# Designing a minibinder against a phage gp6-like head-tail connector protein

The target is a phage gp6-like head-tail connector protein.

Target sequence: MTVDKLRIVSLDALKRQMKIDFEEDDDLIVMYGVASEDAIINTTRRSYEELVMENQKRKSDKNAGFPAMLYIAILMMAAQLYKNREPISGLSQAIVPYTLDYMLKPWIKLEP

Starting binder sequence: SNADAKITDSKDELKAGLKKYLKAQGMTKKWPAVEKLIEKLYPGGKEEVKAKDAAEFSQDVQEVLAAQ

Here is the predicted structure of the unmutated complex.
């Protein structure tokens, strides 16, 4: 129920991004990671599975995985949340920094 | 956890997205260093990237952005 909430990035990747080599904040770091995964995926208007399928379609490759640009954006956002110690109570409503919009834009689903 | 999830993207789309990101941050002068890191991430034109390599790349980009 804790670290298994991460769907895309690992705790080790998050800690590397944040330059953290201790374990005391692991639960907090996971929470920032989950918030960043949720915020970025929600911004695309696609599910994780839909993003993988869209990437497979664009690459014409059934073995294509999750888009690297979004993976990197998740790590960058999580590090920013951690650096600023954003309140945990607001994480379900975390707003993706506007400067990351250009990394997300190719993956945002157009309105039906 | 999905620590080893397969990650793929085109080198050109990653370049375009990160170049725009640097411009938005006022860091256009750092683009040559970031571009070099992108080339290192995609040796030999491969589009598949291991999660470990993407994480190292992201950390390396962060260090470039923090440098004077």
């Amino acid at each position: 129920m804790t670290v298994d909430k991460l769907r895309i990035v690992s705790l080790d990747a998050l800690k590397r991004q944040m330059k953290i080599d201790f374990e005391e904040d692991d639960d907090l770091i996971v929470m920032y990671g989950v918030a960043s995964e949720d915020a970025i995926i929600n911004t695309t208007r696609r599910s994780y599975e839909e993003l993988v399928m869209e990437n497979q379609k664009r690459k014409s490759d059934k073995n294509a995985g999750f888009p690297a640009m979004l993976y990197i954006a998740i790590l960058m956002m999580a590090a920013q949340l951690y650096k600023n110690r954003e309140p945990i109570s607001g994480l379900s409503q975390a707003i993706v920094p506007y400067t990351l919009d250009y990394m997300l834009k190719p993956w945002i689903k157009l309105e039906p | 956890s999905n620590a080893d999830a397969k990650i793929t993207d085109s080198k050109d789309e990653l370049k375009a997205g990160l170049k725009k990101y640097l411009k938005a941050q006022g860091m256009t002068k750092k683009w040559p260093a970031v571009e070099k890191l992108i080339e290192k991430l995609y040796p030999g034109g491969k589009e598949e990237v291991k999660a470990k390599d993407a994480a190292e790349f992201s950390q390396d980009v962060q260090e470039v952005l923090a440098a004077q």

Every structure here, and every gain, loss or tie in binding, is a computational estimate rather than a measurement.

## 1. Q59V

Is predicted binding better after Q59V, or not? Not better; it is about the same, and the starting design remains the incumbent, the best so far. That design has no reliable placement on the target. In the variant, Val59 in binder helix 3 rests against target Arg16 and Gln17, but this contact brings no clear benefit.

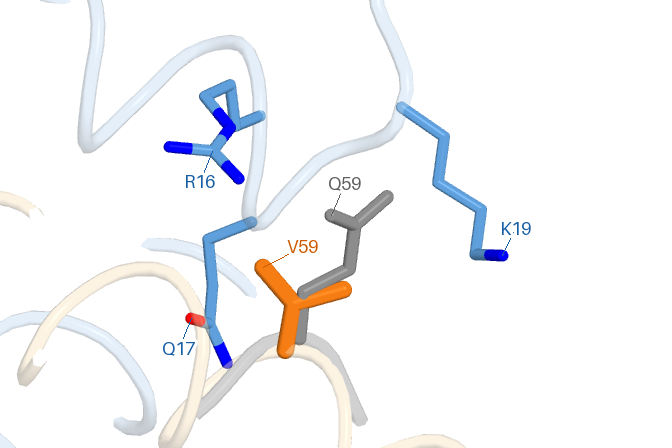
Q59V beside target Arg16, Gln17 and Lys19, with the old side chain gray, the new one orange and target residues blue. These views use one predicted model apiece and draw its polar contacts as dashes; the text counts only contacts that most of the models share.

## 2. Y21D/A55T/Q59H/Q62S

You need a binder at least as good as the incumbent. Does Y21D/A55T/Q59H/Q62S clear that bar? Yes, it is predicted to surpass it by far, and becomes the incumbent.

A defined interface now appears. In binder helix 1, Asp21 hydrogen-bonds to the backbone of target Asp101, Tyr102 and Met103. In helix 3, Thr55 nestles against target Ala13, Arg16 and Leu75 and hydrogen-bonds to target Tyr71. Binder His59 lies against target Arg16 and Lys19, while its backbone and binder Ser62 both hydrogen-bond to target Gln17. These directional bonds may fix the binder's orientation, but no single replacement can take the credit here.

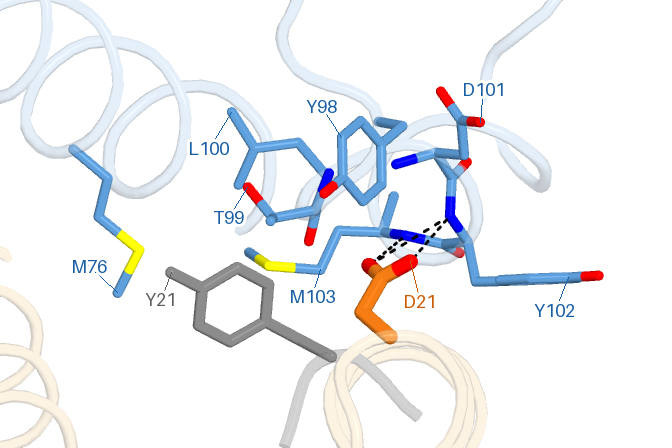
Y21D with target Met76 and the stretch from Tyr98 to Met103.

## 3. S58M/E63D

Does S58M/E63D help, hurt or make no difference? It hurts predicted binding badly, and the incumbent stays. In helix 3, binder Ser58 hydrogen-bonds to target Gln17 and touches Leu75, while binder Glu63 forms a salt bridge with target Lys19. The variant cannot be placed reliably. Methionine may be too bulky and aspartate too short, though their effects cannot be separated.

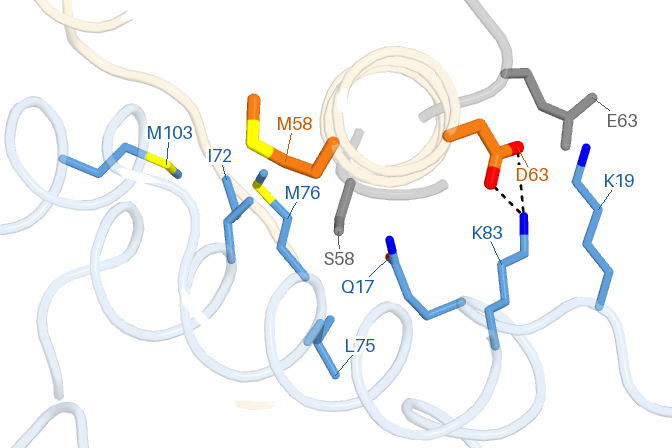
S58M/E63D with target residues including Gln17, Lys19, Ile72 and Leu75.

## 4. D4E/D21Y/S62M

Is binding expected to improve after D4E/D21Y/S62M, or not? It is not; the variant is worse and is dropped. Binder Tyr21 gives up aspartate's hydrogen bonds to the target backbone and lies against target Met76, Thr99, Leu100 and Met103. Binder Met62 trades serine's bond to target Gln17 for contact with Met76. Binder loop position 4 has no lasting contact either way, although nearby Lys6 and Thr8 gain bonds to the target backbone. The lost polar bonds may outweigh these gains, but the cause is not isolated.

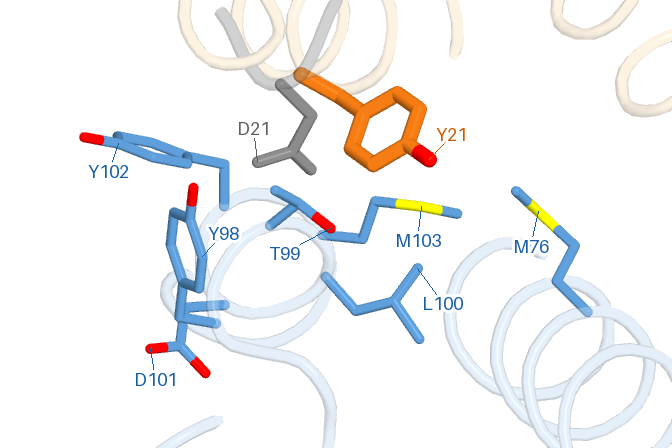
D21Y with target Met76 and Tyr98 through Met103.

## 5. E56L

Does the E56L variant at least match the incumbent? No, it is predicted to fall far short. Glu56, in binder helix 3, forms a salt bridge with target Arg16. With uncharged leucine there, the binder has no dependable placement. As this is the only replacement, the charge pair probably helps anchor the helix.

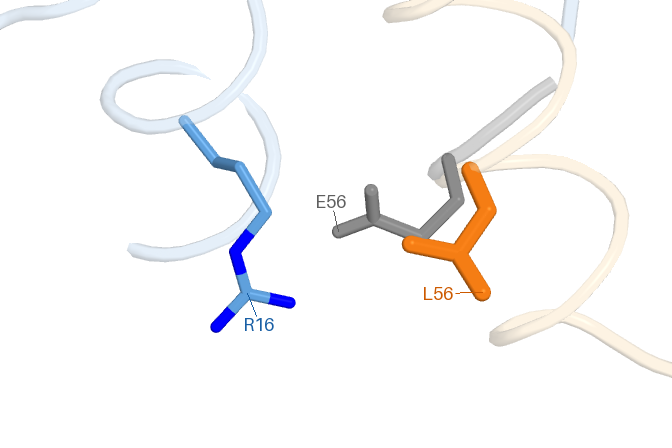
E56L beside target Arg16.

## 6. D4E/D21Y/A54L

How would you rate D4E/D21Y/A54L: helpful, harmful or neutral? Helpful to predicted binding, and all three replacements carry forward. In helix 3, binder Ala54 touches target Tyr71 and Ile72; the larger leucine also reaches Ala68. Binder Tyr21 again loses aspartate's hydrogen bonds, Glu4 finds no steady partner, and Lys6 and Thr8 bond to the target backbone.

Variant 4 shares D4E/D21Y, so the difference between them lies in adding Leu54, keeping Ser62, or both. Leucine plausibly covers this hydrophobic patch more fully than alanine.

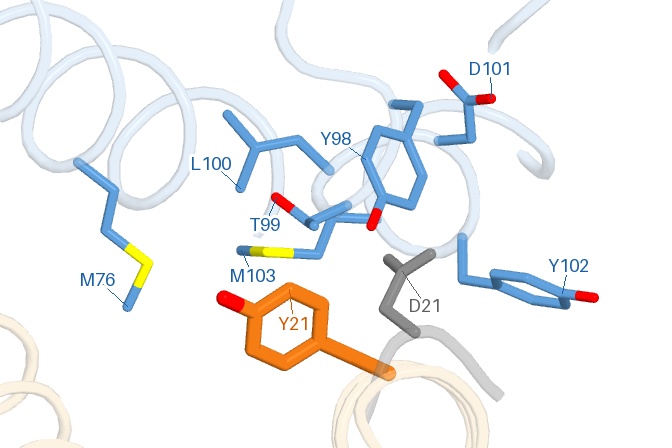
D21Y near target residues including Thr99, Leu100, Tyr102 and Met103.

## 7. H59Q

Is modelled binding better after H59Q, or not? No, it is far worse, so histidine stays. Binder His59 lies against target Arg16 and Lys19, with a backbone hydrogen bond to Gln17. Glutamine instead bonds to the backbone of target Arg16, and binder Glu56 loses its close packing with that arginine. The flat imidazole ring seems to fit these long side chains better than a flexible amide does.

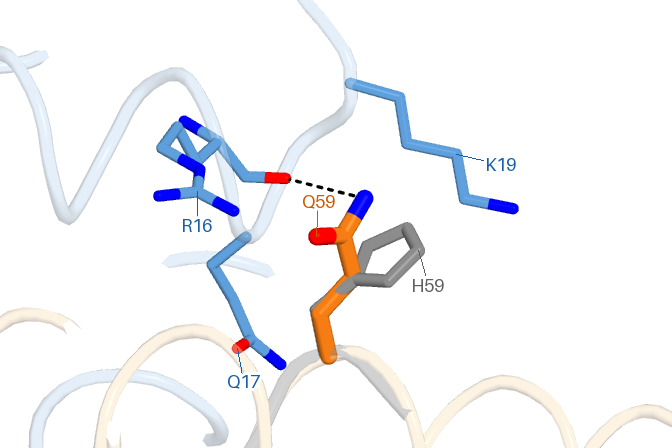
H59Q with target Arg16, Gln17 and Lys19.

## 8. A3G/E56R

With the incumbent as the bar, does A3G/E56R clear it? No, its predicted binding falls well below. Gly3, in the binder's opening loop, loses alanine's contact with target Ser10. Binder Arg56 loses glutamate's salt bridge to target Arg16, and binder His59 also parts from that residue. Repulsion between the two arginines is a likely cause, though glycine may contribute.

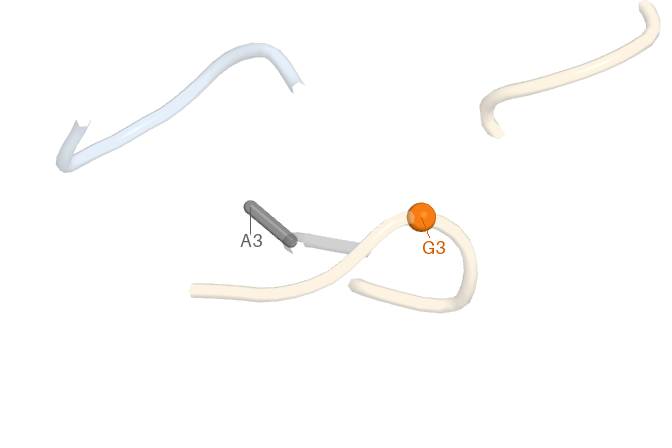
A3G, with the old binder laid onto the new pose and no target residue close enough to be drawn.

## 9. A51F/H59D

Is A51F/H59D helpful, harmful or neutral? Very harmful, by prediction, and neither replacement is kept. In the incumbent's helix 3, Ala51 touches target Tyr71 and His59 meets target Arg16 and Lys19. The variant has no well-defined binding arrangement. Aspartate might seem suited to those positive neighbours, but it lacks histidine's ring, and phenylalanine may crowd the interface. Either could be responsible.

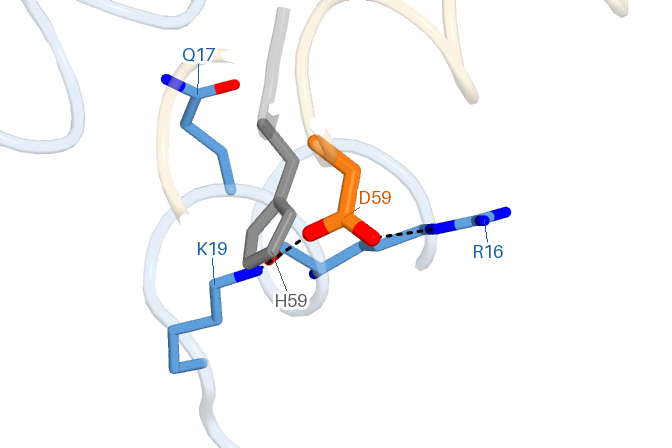
H59D with target Arg16, Gln17 and Lys19.

## 10. E56S

Is predicted binding stronger after E56S, or not? No, it is much weaker, and the incumbent holds. Short, neutral serine loses the salt bridge to target Arg16 and finds no other steady partner. Binder Ala51 also loses contact with target Tyr71, and binder His59 with target Arg16. Since both leucine and serine fare badly, this position appears to need negative charge, beyond bulk or polarity.

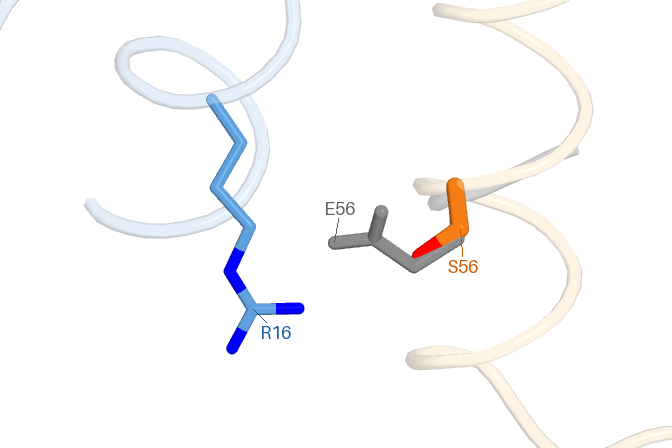
E56S beside target Arg16.

## 11. A3M

Is the A3M variant at least as good as the incumbent? Yes, it roughly matches it in predicted binding, but does not displace it. Binder Ala3 touches target Ser10, whereas methionine makes no lasting contact. This loop contact therefore seems dispensable, which points further toward E56R as the problem in variant 8.

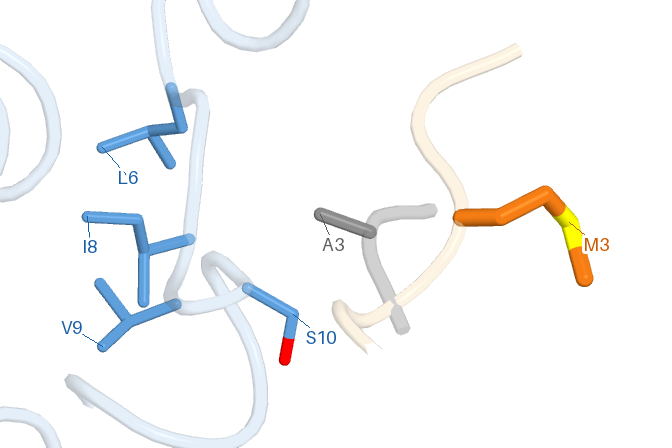
A3M with target Leu6, Ile8, Val9 and Ser10.

## 12. A24G

Does A24G help, hurt or leave things level? It helps computed binding, giving a new incumbent. In binder helix 1, Ala24 rests against target Tyr102, which glycine only grazes. The contacts do not explain the gain. Removing the methyl group might give the aromatic ring more room, but that is conjecture.

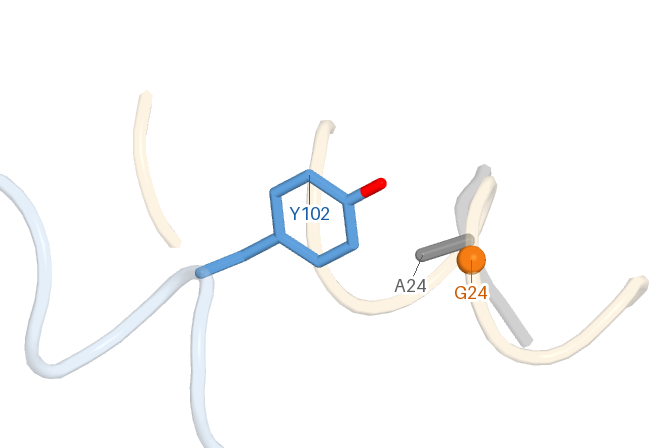
A24G beside target Tyr102.

## 13. N2Y/T55V

Is binding predicted to be better after N2Y/T55V, or not? No, it is far worse, and the variant is set aside. Binder loop residue Asn2 has no steady partner, while tyrosine reaches target Arg7 and Tyr48 and hydrogen-bonds to Glu49. Binder Val55 still touches target Ala13 and Arg16, but loses Leu75 and meets Tyr71 without threonine's hydrogen bond. A methyl in place of the hydroxyl may fit poorly, or the new loop contacts may shift the binder. Added contacts need not improve a design.

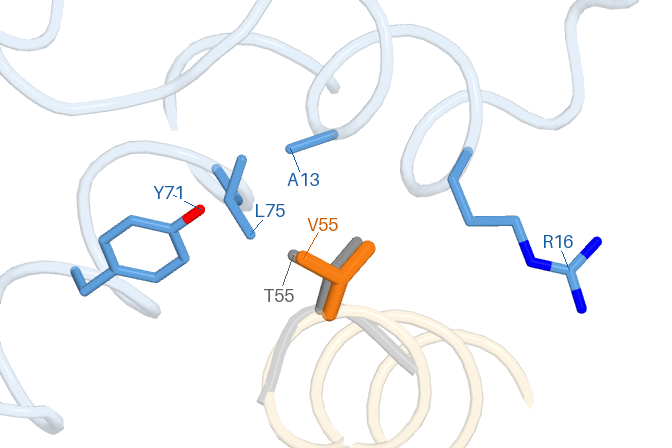
T55V with target Ala13, Arg16, Tyr71 and Leu75.

## 14. S58A

You want to equal or beat the incumbent. Does S58A manage it? No, the prediction falls far short. Binder Ser58 hydrogen-bonds to target Gln17 and sits against Ile72, whereas alanine merely brushes these and Leu75. Binder Thr55 and Val61 also lose contact with target Leu75 and Met76, respectively. Only a hydroxyl is removed, so its bond probably helps seat helix 3.

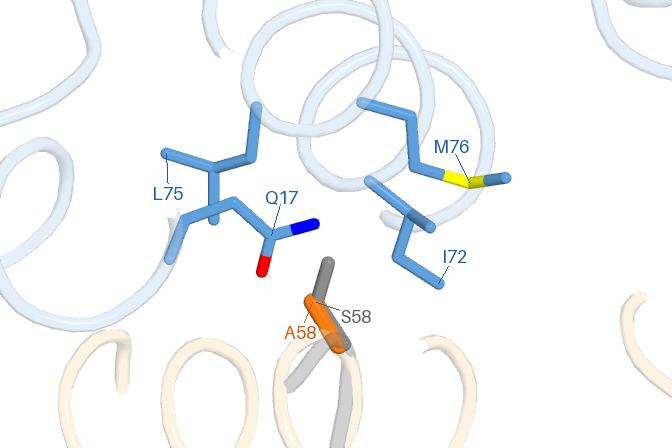
S58A with target Gln17, Ile72, Leu75 and Met76.

## 15. G17N/K20M/E56M/S58V

How does G17N/K20M/E56M/S58V rate: helpful, harmful or neutral? Strongly harmful to predicted binding, so nothing carries forward. In binder helix 1, Asn17 meets target Met69 more fully than glycine does, and Met20 keeps lysine's contact with target Tyr102. Binder Met56 touches target Arg16 without a salt bridge, and binder Val58 touches target Ile72 and Leu75 without bonding to Gln17. Given the single replacements at 56 and 58, those missing polar interactions are the likeliest explanation.

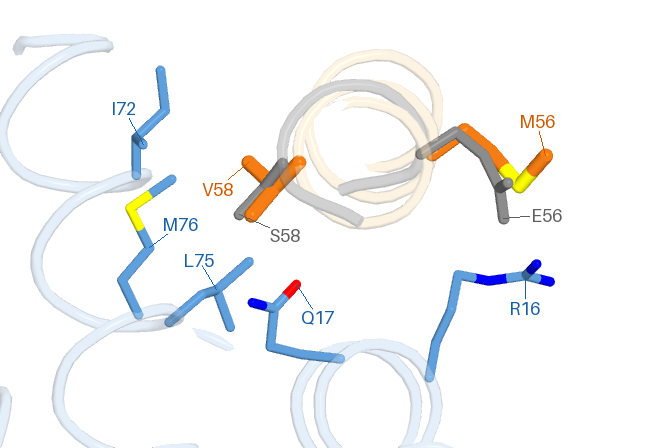
E56M/S58V with target Arg16, Gln17, Ile72, Leu75 and Met76.

## 16. V61Y/S62W

Is computed binding better after V61Y/S62W, or not? No, it is much worse, and the incumbent remains. In binder helix 3, Tyr61 keeps valine's contact with target Met76 and adds Ile72. Binder Trp62 also meets target Met76, but gives up serine's bond to Gln17. That loss, crowding by two large rings, or both may account for the drop.

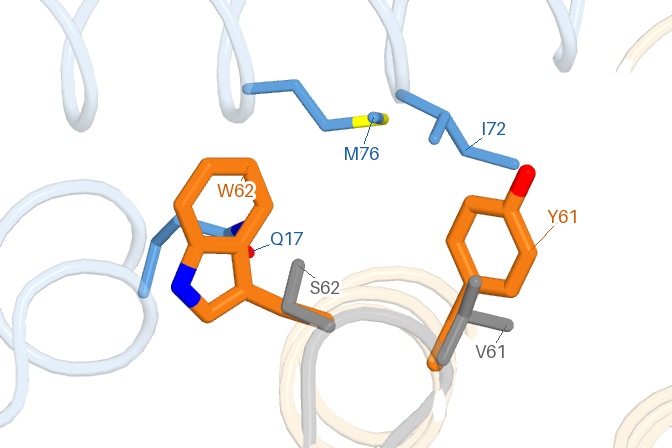
V61Y/S62W with target Gln17, Ile72 and Met76.

## 17. Q25M/T55A

Does Q25M/T55A reach the bar set by the incumbent? Yes, it is predicted to surpass it, and takes its place. In binder helix 1, Met25 keeps glutamine's contact with target Thr99 and adds Tyr102, whose ring suits a flexible nonpolar partner. Binder Ala55 stays against target Ala13 and Arg16 but loses Leu75 and the hydrogen bond to Tyr71, which binder Glu4 now bonds to instead. Threonine's bond is apparently dispensable here, although neither replacement can be credited alone.

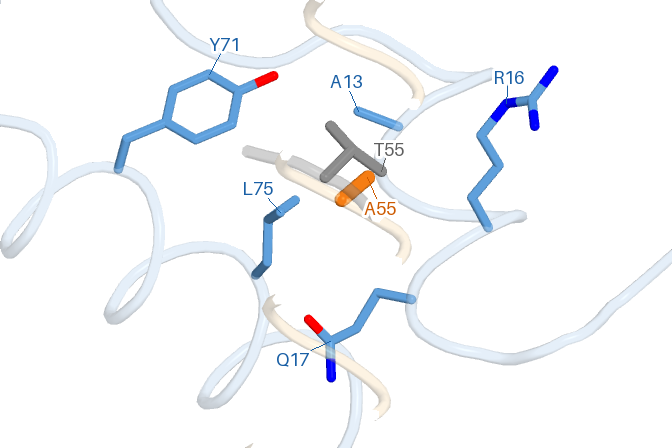
T55A with target Ala13, Arg16, Gln17, Tyr71 and Leu75.

## 18. L18F/E56D/S62M

Does L18F/E56D/S62M help, hurt or come out neutral? It is about neutral in predicted binding, so the incumbent stays. In binder helix 1, Phe18 extends leucine's contact with target Met69 to Ile72 and Met103. Binder Asp56 preserves the salt bridge to target Arg16 and adds one to Lys19, consistent with charge being what matters there. Binder Met62 exchanges the bond to target Gln17 for contact with Met76 and Ala79. Gains and losses may cancel.

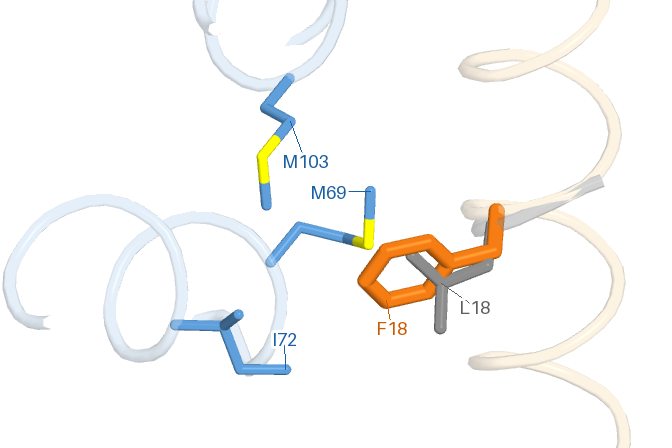
L18F with target Met69, Ile72 and Met103.

## What the target wants from a binder

The best design is variant 17, predicted to bind far better than the start. Its net replacements are D4E/A24G/Q25M/A54L/Q59H/Q62S, with positions 21 and 55 back at their original residues.

Final binder sequence: SNAEAKITDSKDELKAGLKKYLKGMGMTKKWPAVEKLIEKLYPGGKEEVKAKDLAEFSHDVSEVLAAQ

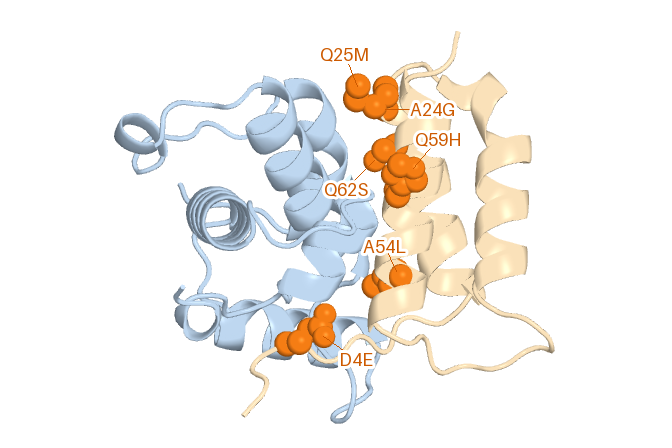
The whole final complex, with the target pale blue, the binder pale orange and side chains that differ from the start as orange spheres.

The predictions favor a binder whose helix 3 engages target Arg16, Gln17 and Lys19 through an acidic residue at 56, serine at 58 and histidine at 59. Single replacements support each of these. Serine at binder position 62 also bonds to target Gln17, though methionine is tolerated in one combination.

With less certainty, because the replacements come in groups, they favor nonpolar contact around this polar core: binder Leu54 against target Tyr71 and Ile72, a small residue at binder position 55, and binder Tyr21 and Met25 near target Thr99, Tyr102 and Met103. Glycine is preferred to alanine at binder position 24. The binder's opening loop adds backbone hydrogen bonds, while the contact at its position 3 seems to matter little.

The predictions argue against removing or reversing the charge at binder position 56, losing the hydroxyl at 58, exchanging His59 for glutamine, and placing large aromatic residues at both 61 and 62.